# A minibinder against a GIY-YIG nuclease family protein

A lone phenylalanine was the landmark of this site, sitting on a helix dotted with charged residues, next to a β-strand and a pair of loops. The target was a GIY-YIG nuclease family protein from Actinomycetes, possibly just one domain of it, and the binder was a 67-residue miniprotein. All structures and changes in binding described here were predicted, and none was measured.

Target sequence: MCVGSDPETARRKFRERVEELGGEVVESAWFGVDVPHQVICRDGHLVTPRPTSVQQGQGICRECAGKIWDAFYIVQDESTMILKVGVTSGSPRPRLMLHARDGFTKVLLTATGLPGKVAPDLETAVLRALAQAGITPVRGREYFDLTAKDLIFGIVDRRLSELDHINFDSRRKLDR

Starting binder: QSYNFSFSWQGFPLVYEYTAAELDALEASLEAEIAAARPRTRREKRRLAFLQHMLREVREFKREIGQ

The two are predicted to dock like this:
Amino acid sequence: MCVGSDPETARRKFRERVEELGGEVVESAWFGVDVPHQVICRDGHLVTPRPTSVQQGQGICRECAGKIWDAFYIVQDESTMILKVGVTSGSPRPRLMLHARDGFTKVLLTATGLPGKVAPDLETAVLRALAQAGITPVRGREYFDLTAKDLIFGIVDRRLSELDHINFDSRRKLDR
Amino acid sequence: QSYNFSFSWQGFPLVYEYTAAELDALEASLEAEIAAARPRTRREKRRLAFLQHMLREVREFKREIGQ
């Protein structure tokens, strides 16, 4: 049995734990459990957690610790005519600036301050409805050809129009 | 030319980017759905309330931009 001393086992455990937390290990090499390794978190931050810290139950991204996912957005890259659906915490501005650096400079929609799990549920509803309509992403899971825009806006409008906001309160926000 | 059409629904802000032509189409679509609405369930009544609110906001916004 190889525990803690087998580099291949330690590397695999780290990758699995990062993936359980929604991230992706992007470091090309393994430097051992006590060395920071490059990871992309679920919100797209480039971070450098140590494998030992993650195995001890700490999260992979300090910026995401304790965040409430309460903002929904759609951005567009006008040169490729691709749009991206996303969720973030608090002001969407920092996340929108990162997308702008990747060419997604046009902001088609923002909805902020959404209660409870409305923002992530909205993202899920959009993705599910597109799949049910036979519309597949052009890249990853959240990127679509602009021809999907009207269907996406329709789904967003319907979901937002059907919210029973009175049934939400601060106790029902995502607990992290 | 695109505009940032914004309004609040149940206390949360929404911002949509629309061209003038898209705002006209949105207004017409809202008017048509409202006119055809025959709400029976609580969900359907909430949707009608949203549509009516959004229509009022679109009309006010169009006045503000001279559309």

Each mutant carried one substitution in the binder and was compared with the baseline, the best design up to that point.

## The strand edge and the binder's helices

Pro13Asn, in the binder's second strand, ranked far better than the starting design. With proline there, the binder could not be placed on the target with any confidence; with asparagine, residue 13 made a main-chain hydrogen bond to the target's Thr112. Proline has no backbone NH and fits poorly in a β-sheet, so removing it probably let the two strands pair. This mutant became the baseline.

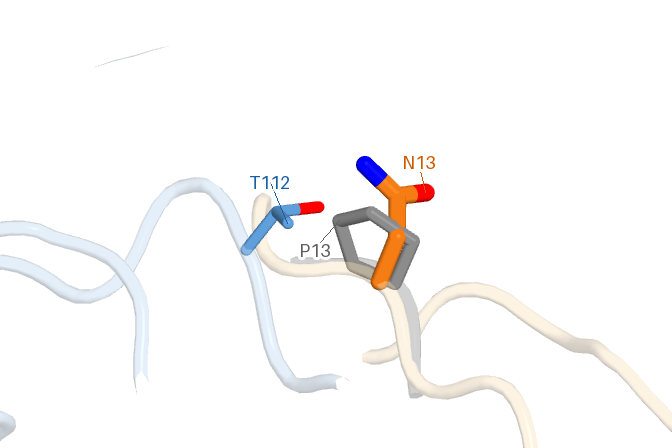
Pro13Asn beside Thr112, with the old side chain in gray, the new one in orange and target residues in blue. Here and below, any dashes link polar atoms that lie close in one sampled model; the text goes by what most predictions agree on, which may be fewer bonds.

Glu33Met, in the binder's first helix, ranked worse. The glutamate had only grazed the target's Arg158, while methionine made no lasting contact, and the binder's Arg47 also stopped packing against Arg158. A negative charge may have helped those two arginines sit together.

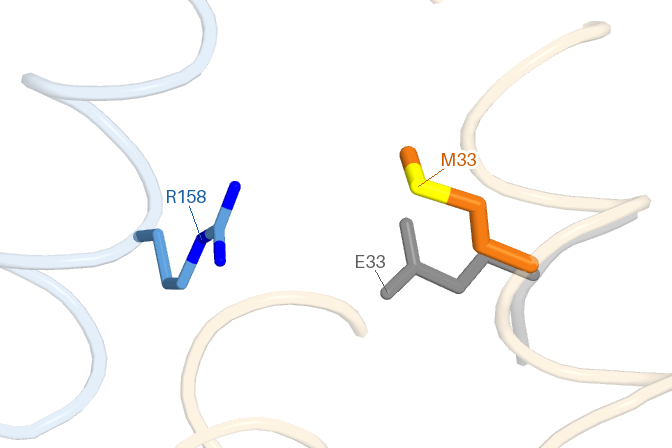
Glu33Met near the target's Arg158.

In the binder's second helix, Arg46Lys was expected to reduce affinity. The arginine had hydrogen-bonded to the backbone of the target's Glu162 and Leu163, packed against Leu163 and Asp164, and formed a salt bridge with Asp164. Lysine kept only the Asp164 interactions, so a positive charge alone did not seem to be enough.

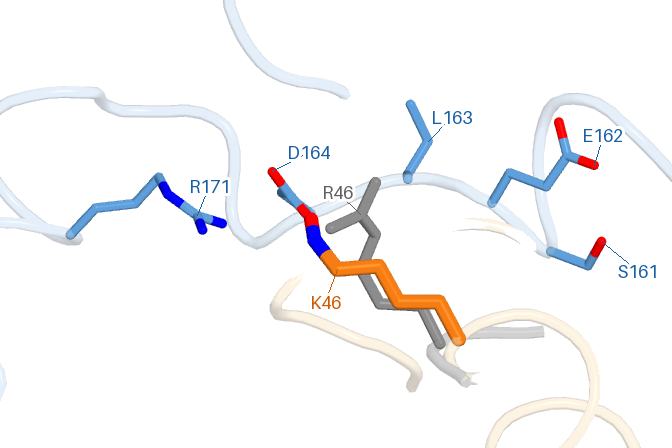
Arg46Lys with the target's Glu162, Leu163 and Asp164.

Arg46Gln ranked about level with the baseline. Glutamine gave up the salt bridge, but it packed against the target's Glu162 and still hydrogen-bonded to the Leu163 backbone. Set beside the lysine mutant, this suggested that reaching the backbone mattered more than carrying a charge. Arg46 stayed.

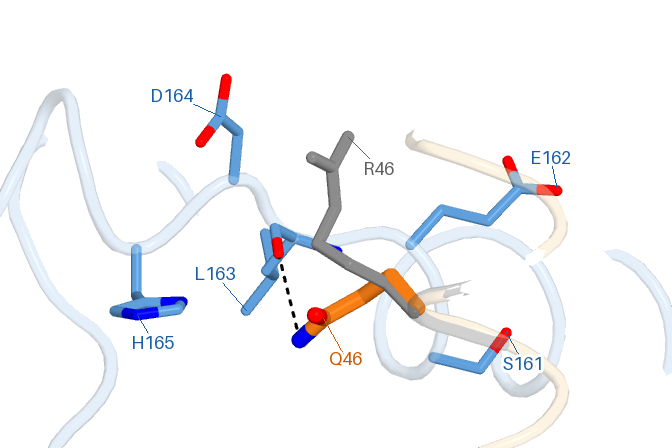
Arg46Gln with the target's Glu162, Leu163 and Asp164.

Back in the first helix, Glu22Lys ranked worse. The glutamate had made only glancing contact with the target's Lys149, but its replacement put one positive charge close to another. Repulsion was the likely cost.

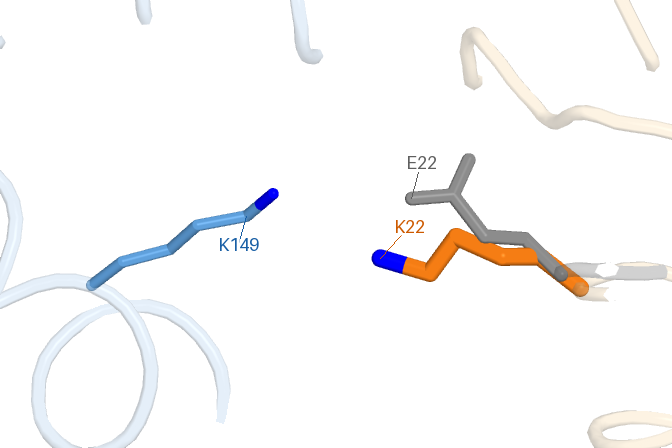
Glu22Lys near the target's Lys149.

## Around Ala111, Arg158 and Leu160

A large drop in affinity was predicted for Leu14Phe, in the binder's second strand. Leucine had rested on the target's Ala111, and phenylalanine reached both Ala111 and Leu160. However, the binder's neighboring Phe12 lost the target's Gly113 and Leu160 and touched Pro115 instead. The bigger ring apparently gained its contact by displacing its neighbor.

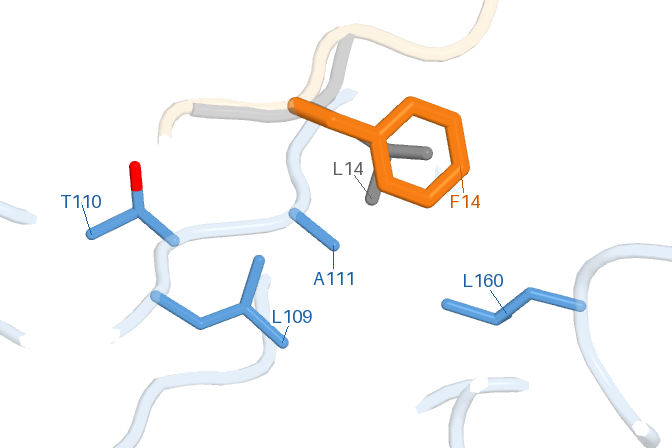
Leu14Phe with the target's Ala111 and Leu160.

Glu33Asn ranked below the baseline. Like methionine, asparagine lost the light touch on the target's Arg158, and the packing of the binder's Arg47 against that residue disappeared again. Since a polar and a nonpolar replacement behaved alike, the missing negative charge was the simplest explanation.

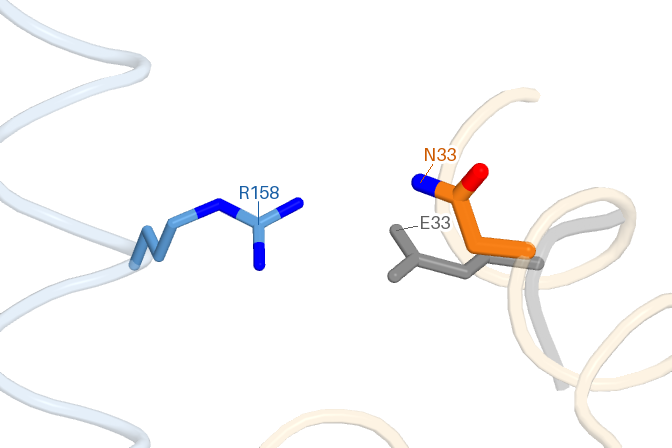
Glu33Asn near the target's Arg158.

Leu14Tyr ranked far worse. Tyrosine added the target's Leu160 to leucine's contact with Ala111, and the binder's Phe12 again traded Gly113 and Leu160 for Pro115. The same pattern appeared with and without a hydroxyl, which pointed to the bulk of the ring.

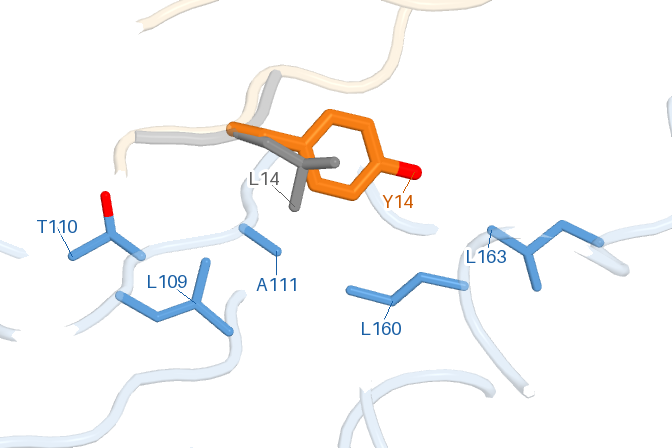
Leu14Tyr with the target's Ala111 and Leu160.

Phe12Ile, on the same strand, left predicted affinity essentially unchanged. Phenylalanine had lain across the target's Gly113, Leu114, Leu160 and Leu163, whereas isoleucine settled against Leu114 and Pro115. This greasy patch seemed to accept a nonaromatic side chain, but with no gain to show for it, Phe12 was kept.

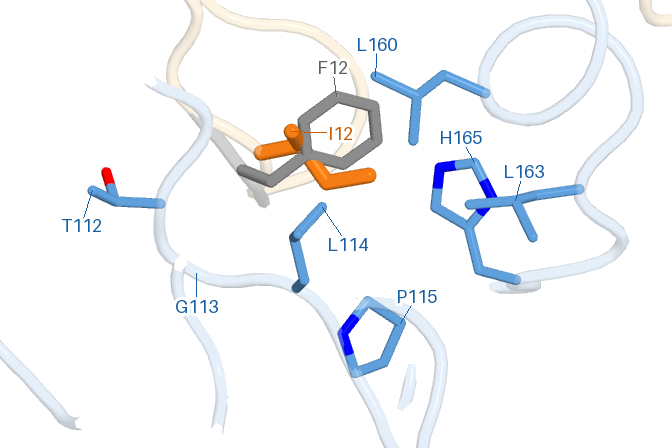
Phe12Ile among the target's Gly113, Leu114, Pro115, Leu160 and Leu163.

Phe12His was expected to reduce affinity sharply. Phenylalanine's packing on the leucine-rich patch gave way to a model with no reliable binding arrangement at all. Histidine offers a ring, but a polar one that is costly to bury without hydrogen-bond partners. Given that isoleucine was tolerated, hydrophobicity appeared to count for more than ring shape.

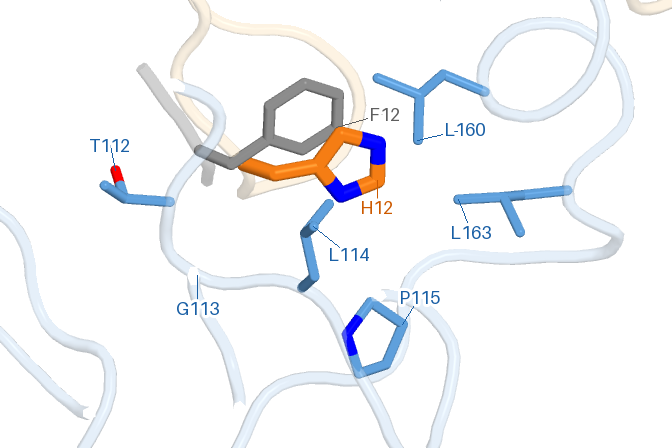
Phe12His among the target's Gly113, Leu114, Leu160 and Leu163.

## The acidic face of the target helix

Arg43Asn, in the binder's second helix, ranked worse. Arginine had both packed against the target's Glu162 and formed a salt bridge with it, and asparagine kept only the packing. The binder's Arg46 picked up a contact with Glu162, which apparently did not make up for the lost charge pair.

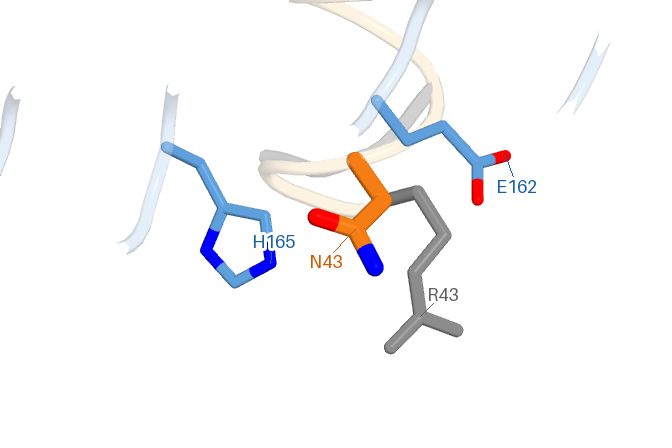
Arg43Asn with the target's Glu162 and His165.

Lower affinity was also predicted for Arg43Glu. Glutamate still lay against the target's Glu162 but could not replace arginine's salt bridge. The neutral and acidic mutants shared that loss, making it a likelier cause than repulsion alone.

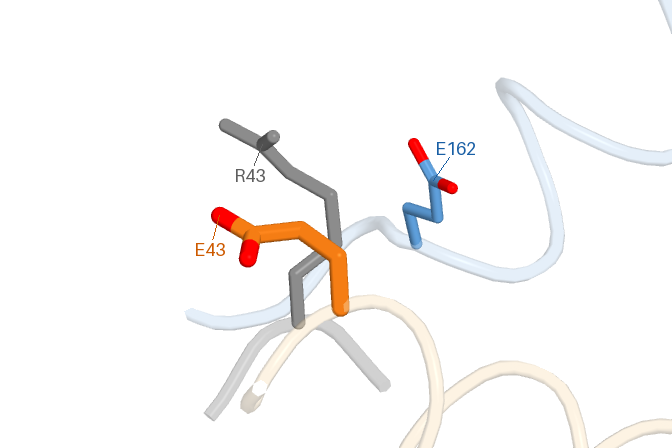
Arg43Glu beside the target's Glu162.

Further along that helix, Met54Lys was expected to enhance affinity. Methionine had no persistent partner on the target, while lysine formed a salt bridge with Asp157. Elsewhere, the binder's Tyr16 gained packing on Asp157, its Glu17 paired with the target's Lys106, and its Phe12 shifted from Gly113 to Pro115. Giving an idle position a complementary charge probably drove the improvement, though those adjustments may have contributed. Lys54 joined Asn13 in the baseline.

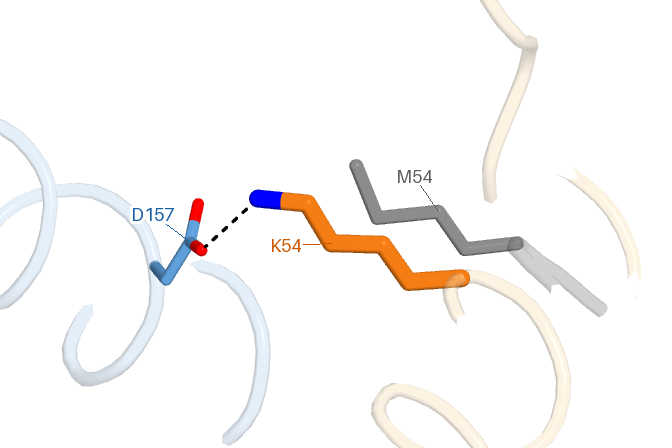
Met54Lys beside the target's Asp157.

## The hydrophobic patch and the His165 loop

Leu14Val ranked far worse than this baseline, in which leucine touched the target's Ala111 and Leu160. Valine contacted Leu109 and Ala111 but no longer reached Leu160, and the binder's Phe12 slipped from Pro115 back to Gly113. With both a smaller side chain and larger aromatic ones faring badly, the space seemed closely matched to leucine's size and shape.

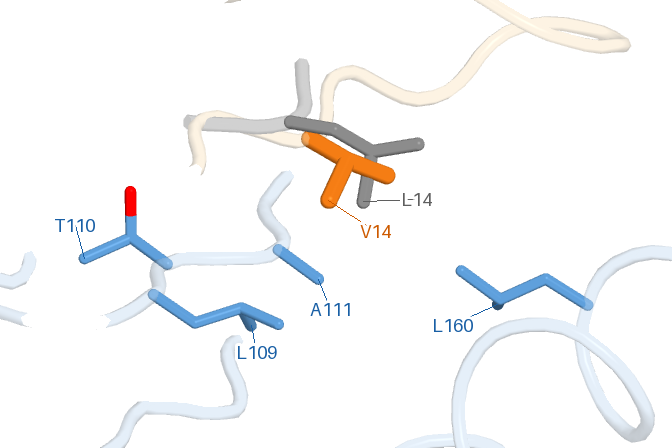
Leu14Val with the target's Leu109, Ala111 and Leu160.

His53Gln, in the binder's second helix, ranked better. Neither histidine nor glutamine had a steady contact with the target, and the only gain was between the binder's Phe12 and the target's His165. The contacts did not really explain the result, although glutamine's greater tendency to form helices might have played a part. Gln53 was carried into the baseline.

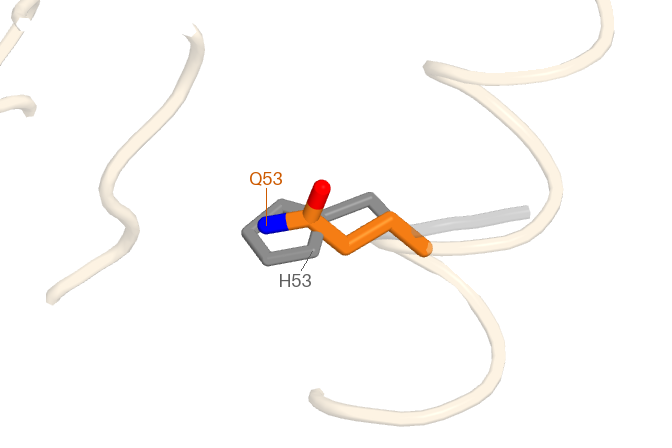
His53Gln, with no target residue close enough to be drawn.

For Gln10Glu, in a binder loop, the ranking hardly moved. Glutamine had brushed the target's His165, and glutamate packed against Ile166 instead, while the binder's Arg46 lost its packing on Leu163. These changes may have canceled out, or simply mattered little at the rim of the site. Gln10 remained.

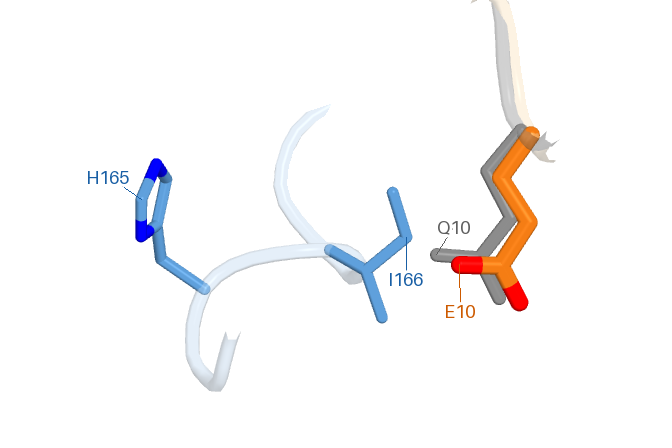
Gln10Glu with the target's His165 and Ile166.

## The aromatic side chains around Asp157

Phe50Tyr, in the binder's second helix, was expected to reduce affinity greatly. Tyrosine kept phenylalanine's packing on the target's Asp157 and Ser161 and added a hydrogen bond to Asp157. The binder's Arg47 gained a salt bridge to that aspartate too, but Tyr16 lost its own hydrogen bond to it. On the binder's strand, Phe12 left the target's Pro115 and His165 for Gly113, and Leu14 picked up Leu109. The new hydroxyl may have competed with Tyr16 and unsettled the strand's packing.

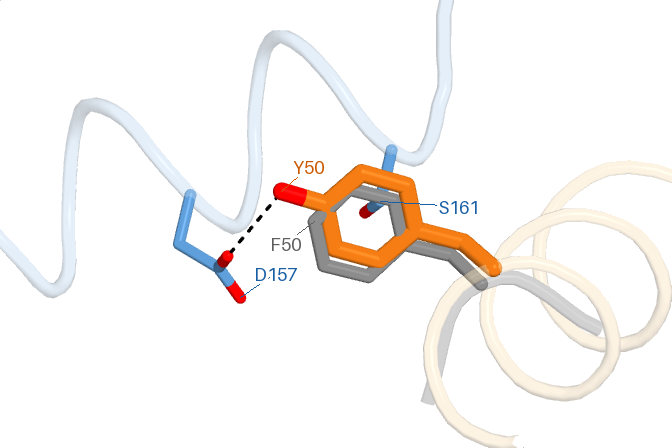
Phe50Tyr with the target's Asp157 and Ser161.

Tyr16Phe, in the binder's second strand, ranked far worse. The ring still packed against the target's Leu109 and Phe153, but tyrosine's hydrogen bond and packing with Asp157 were gone. The binder's Phe12 also lost His165, and its Glu17 lost a salt bridge with Lys149. Because only a hydroxyl had been removed, its bond to Asp157 looked like an important anchor, consistent with the Phe50Tyr result.

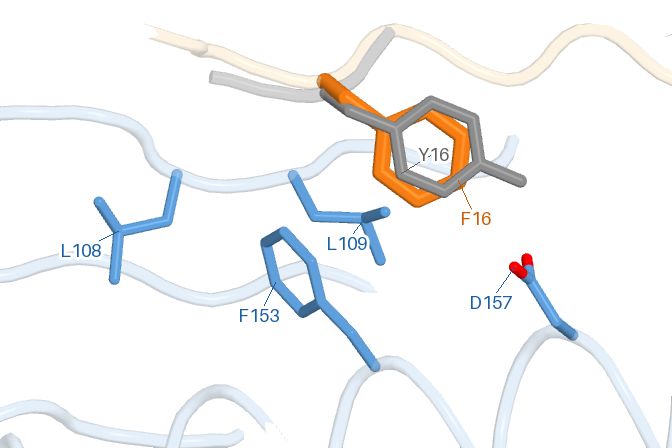
Tyr16Phe with the target's Leu109, Phe153 and Asp157.

## The interface as a whole

The best design combined Pro13Asn, Met54Lys and His53Gln. It ranked far better than the starting binder, and its interface was predicted with confidence.

Final binder: QSYNFSFSWQGFNLVYEYTAAELDALEASLEAEIAAARPRTRREKRRLAFLQQKLREVREFKREIGQ

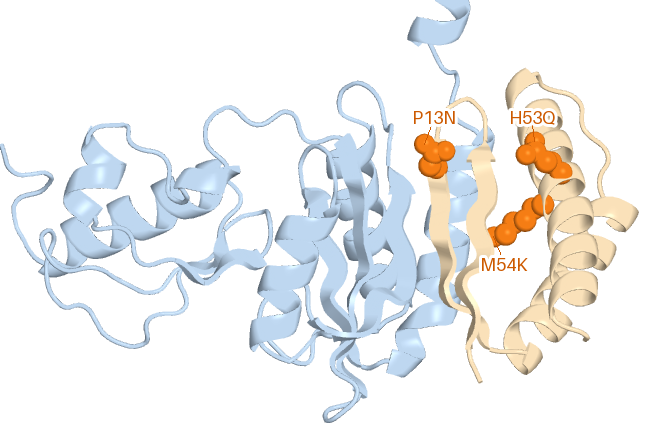
The final complex, with the target in pale blue, the binder in pale orange and the side chains that differ from the start as orange spheres.

Above all, the predictions favored a binder strand able to pair with the target's strand. In the final model, the binder's Asn13, Val15 and Glu17 made main-chain hydrogen bonds to the target's Thr112, Thr110 and Leu108, respectively. Proline at position 13 was the thing to avoid, and since only asparagine was tried in its place, other residues might serve as well.

Along that strand, the favored side chains were a hydrophobic one at binder position 12 for the patch around the target's Leu114, leucine at 14 against Ala111 and Leu160, and tyrosine at 16 to cover Leu109 and Phe153 while hydrogen-bonding to Asp157. From the second helix, phenylalanine at 50 was preferred against Asp157 and Ser161. Histidine at 12, an aromatic ring or valine at 14, and swapping tyrosine and phenylalanine at either 16 or 50 all carried large predicted penalties.

Around this core, the predictions favored complementary charges: the binder's Lys54 and Arg43 facing the target's Asp157 and Glu162, and its Glu22 and Glu33 facing Lys149 and Arg158, with which they formed salt bridges in the final model. Position 46 did best with arginine or glutamine, both able to hydrogen-bond to the target's Leu163 backbone, and glutamine was preferred to histidine at 53 for reasons that remained unclear. Extra contacts were not favored when they came at the expense of Phe12's packing or Tyr16's hydrogen bond.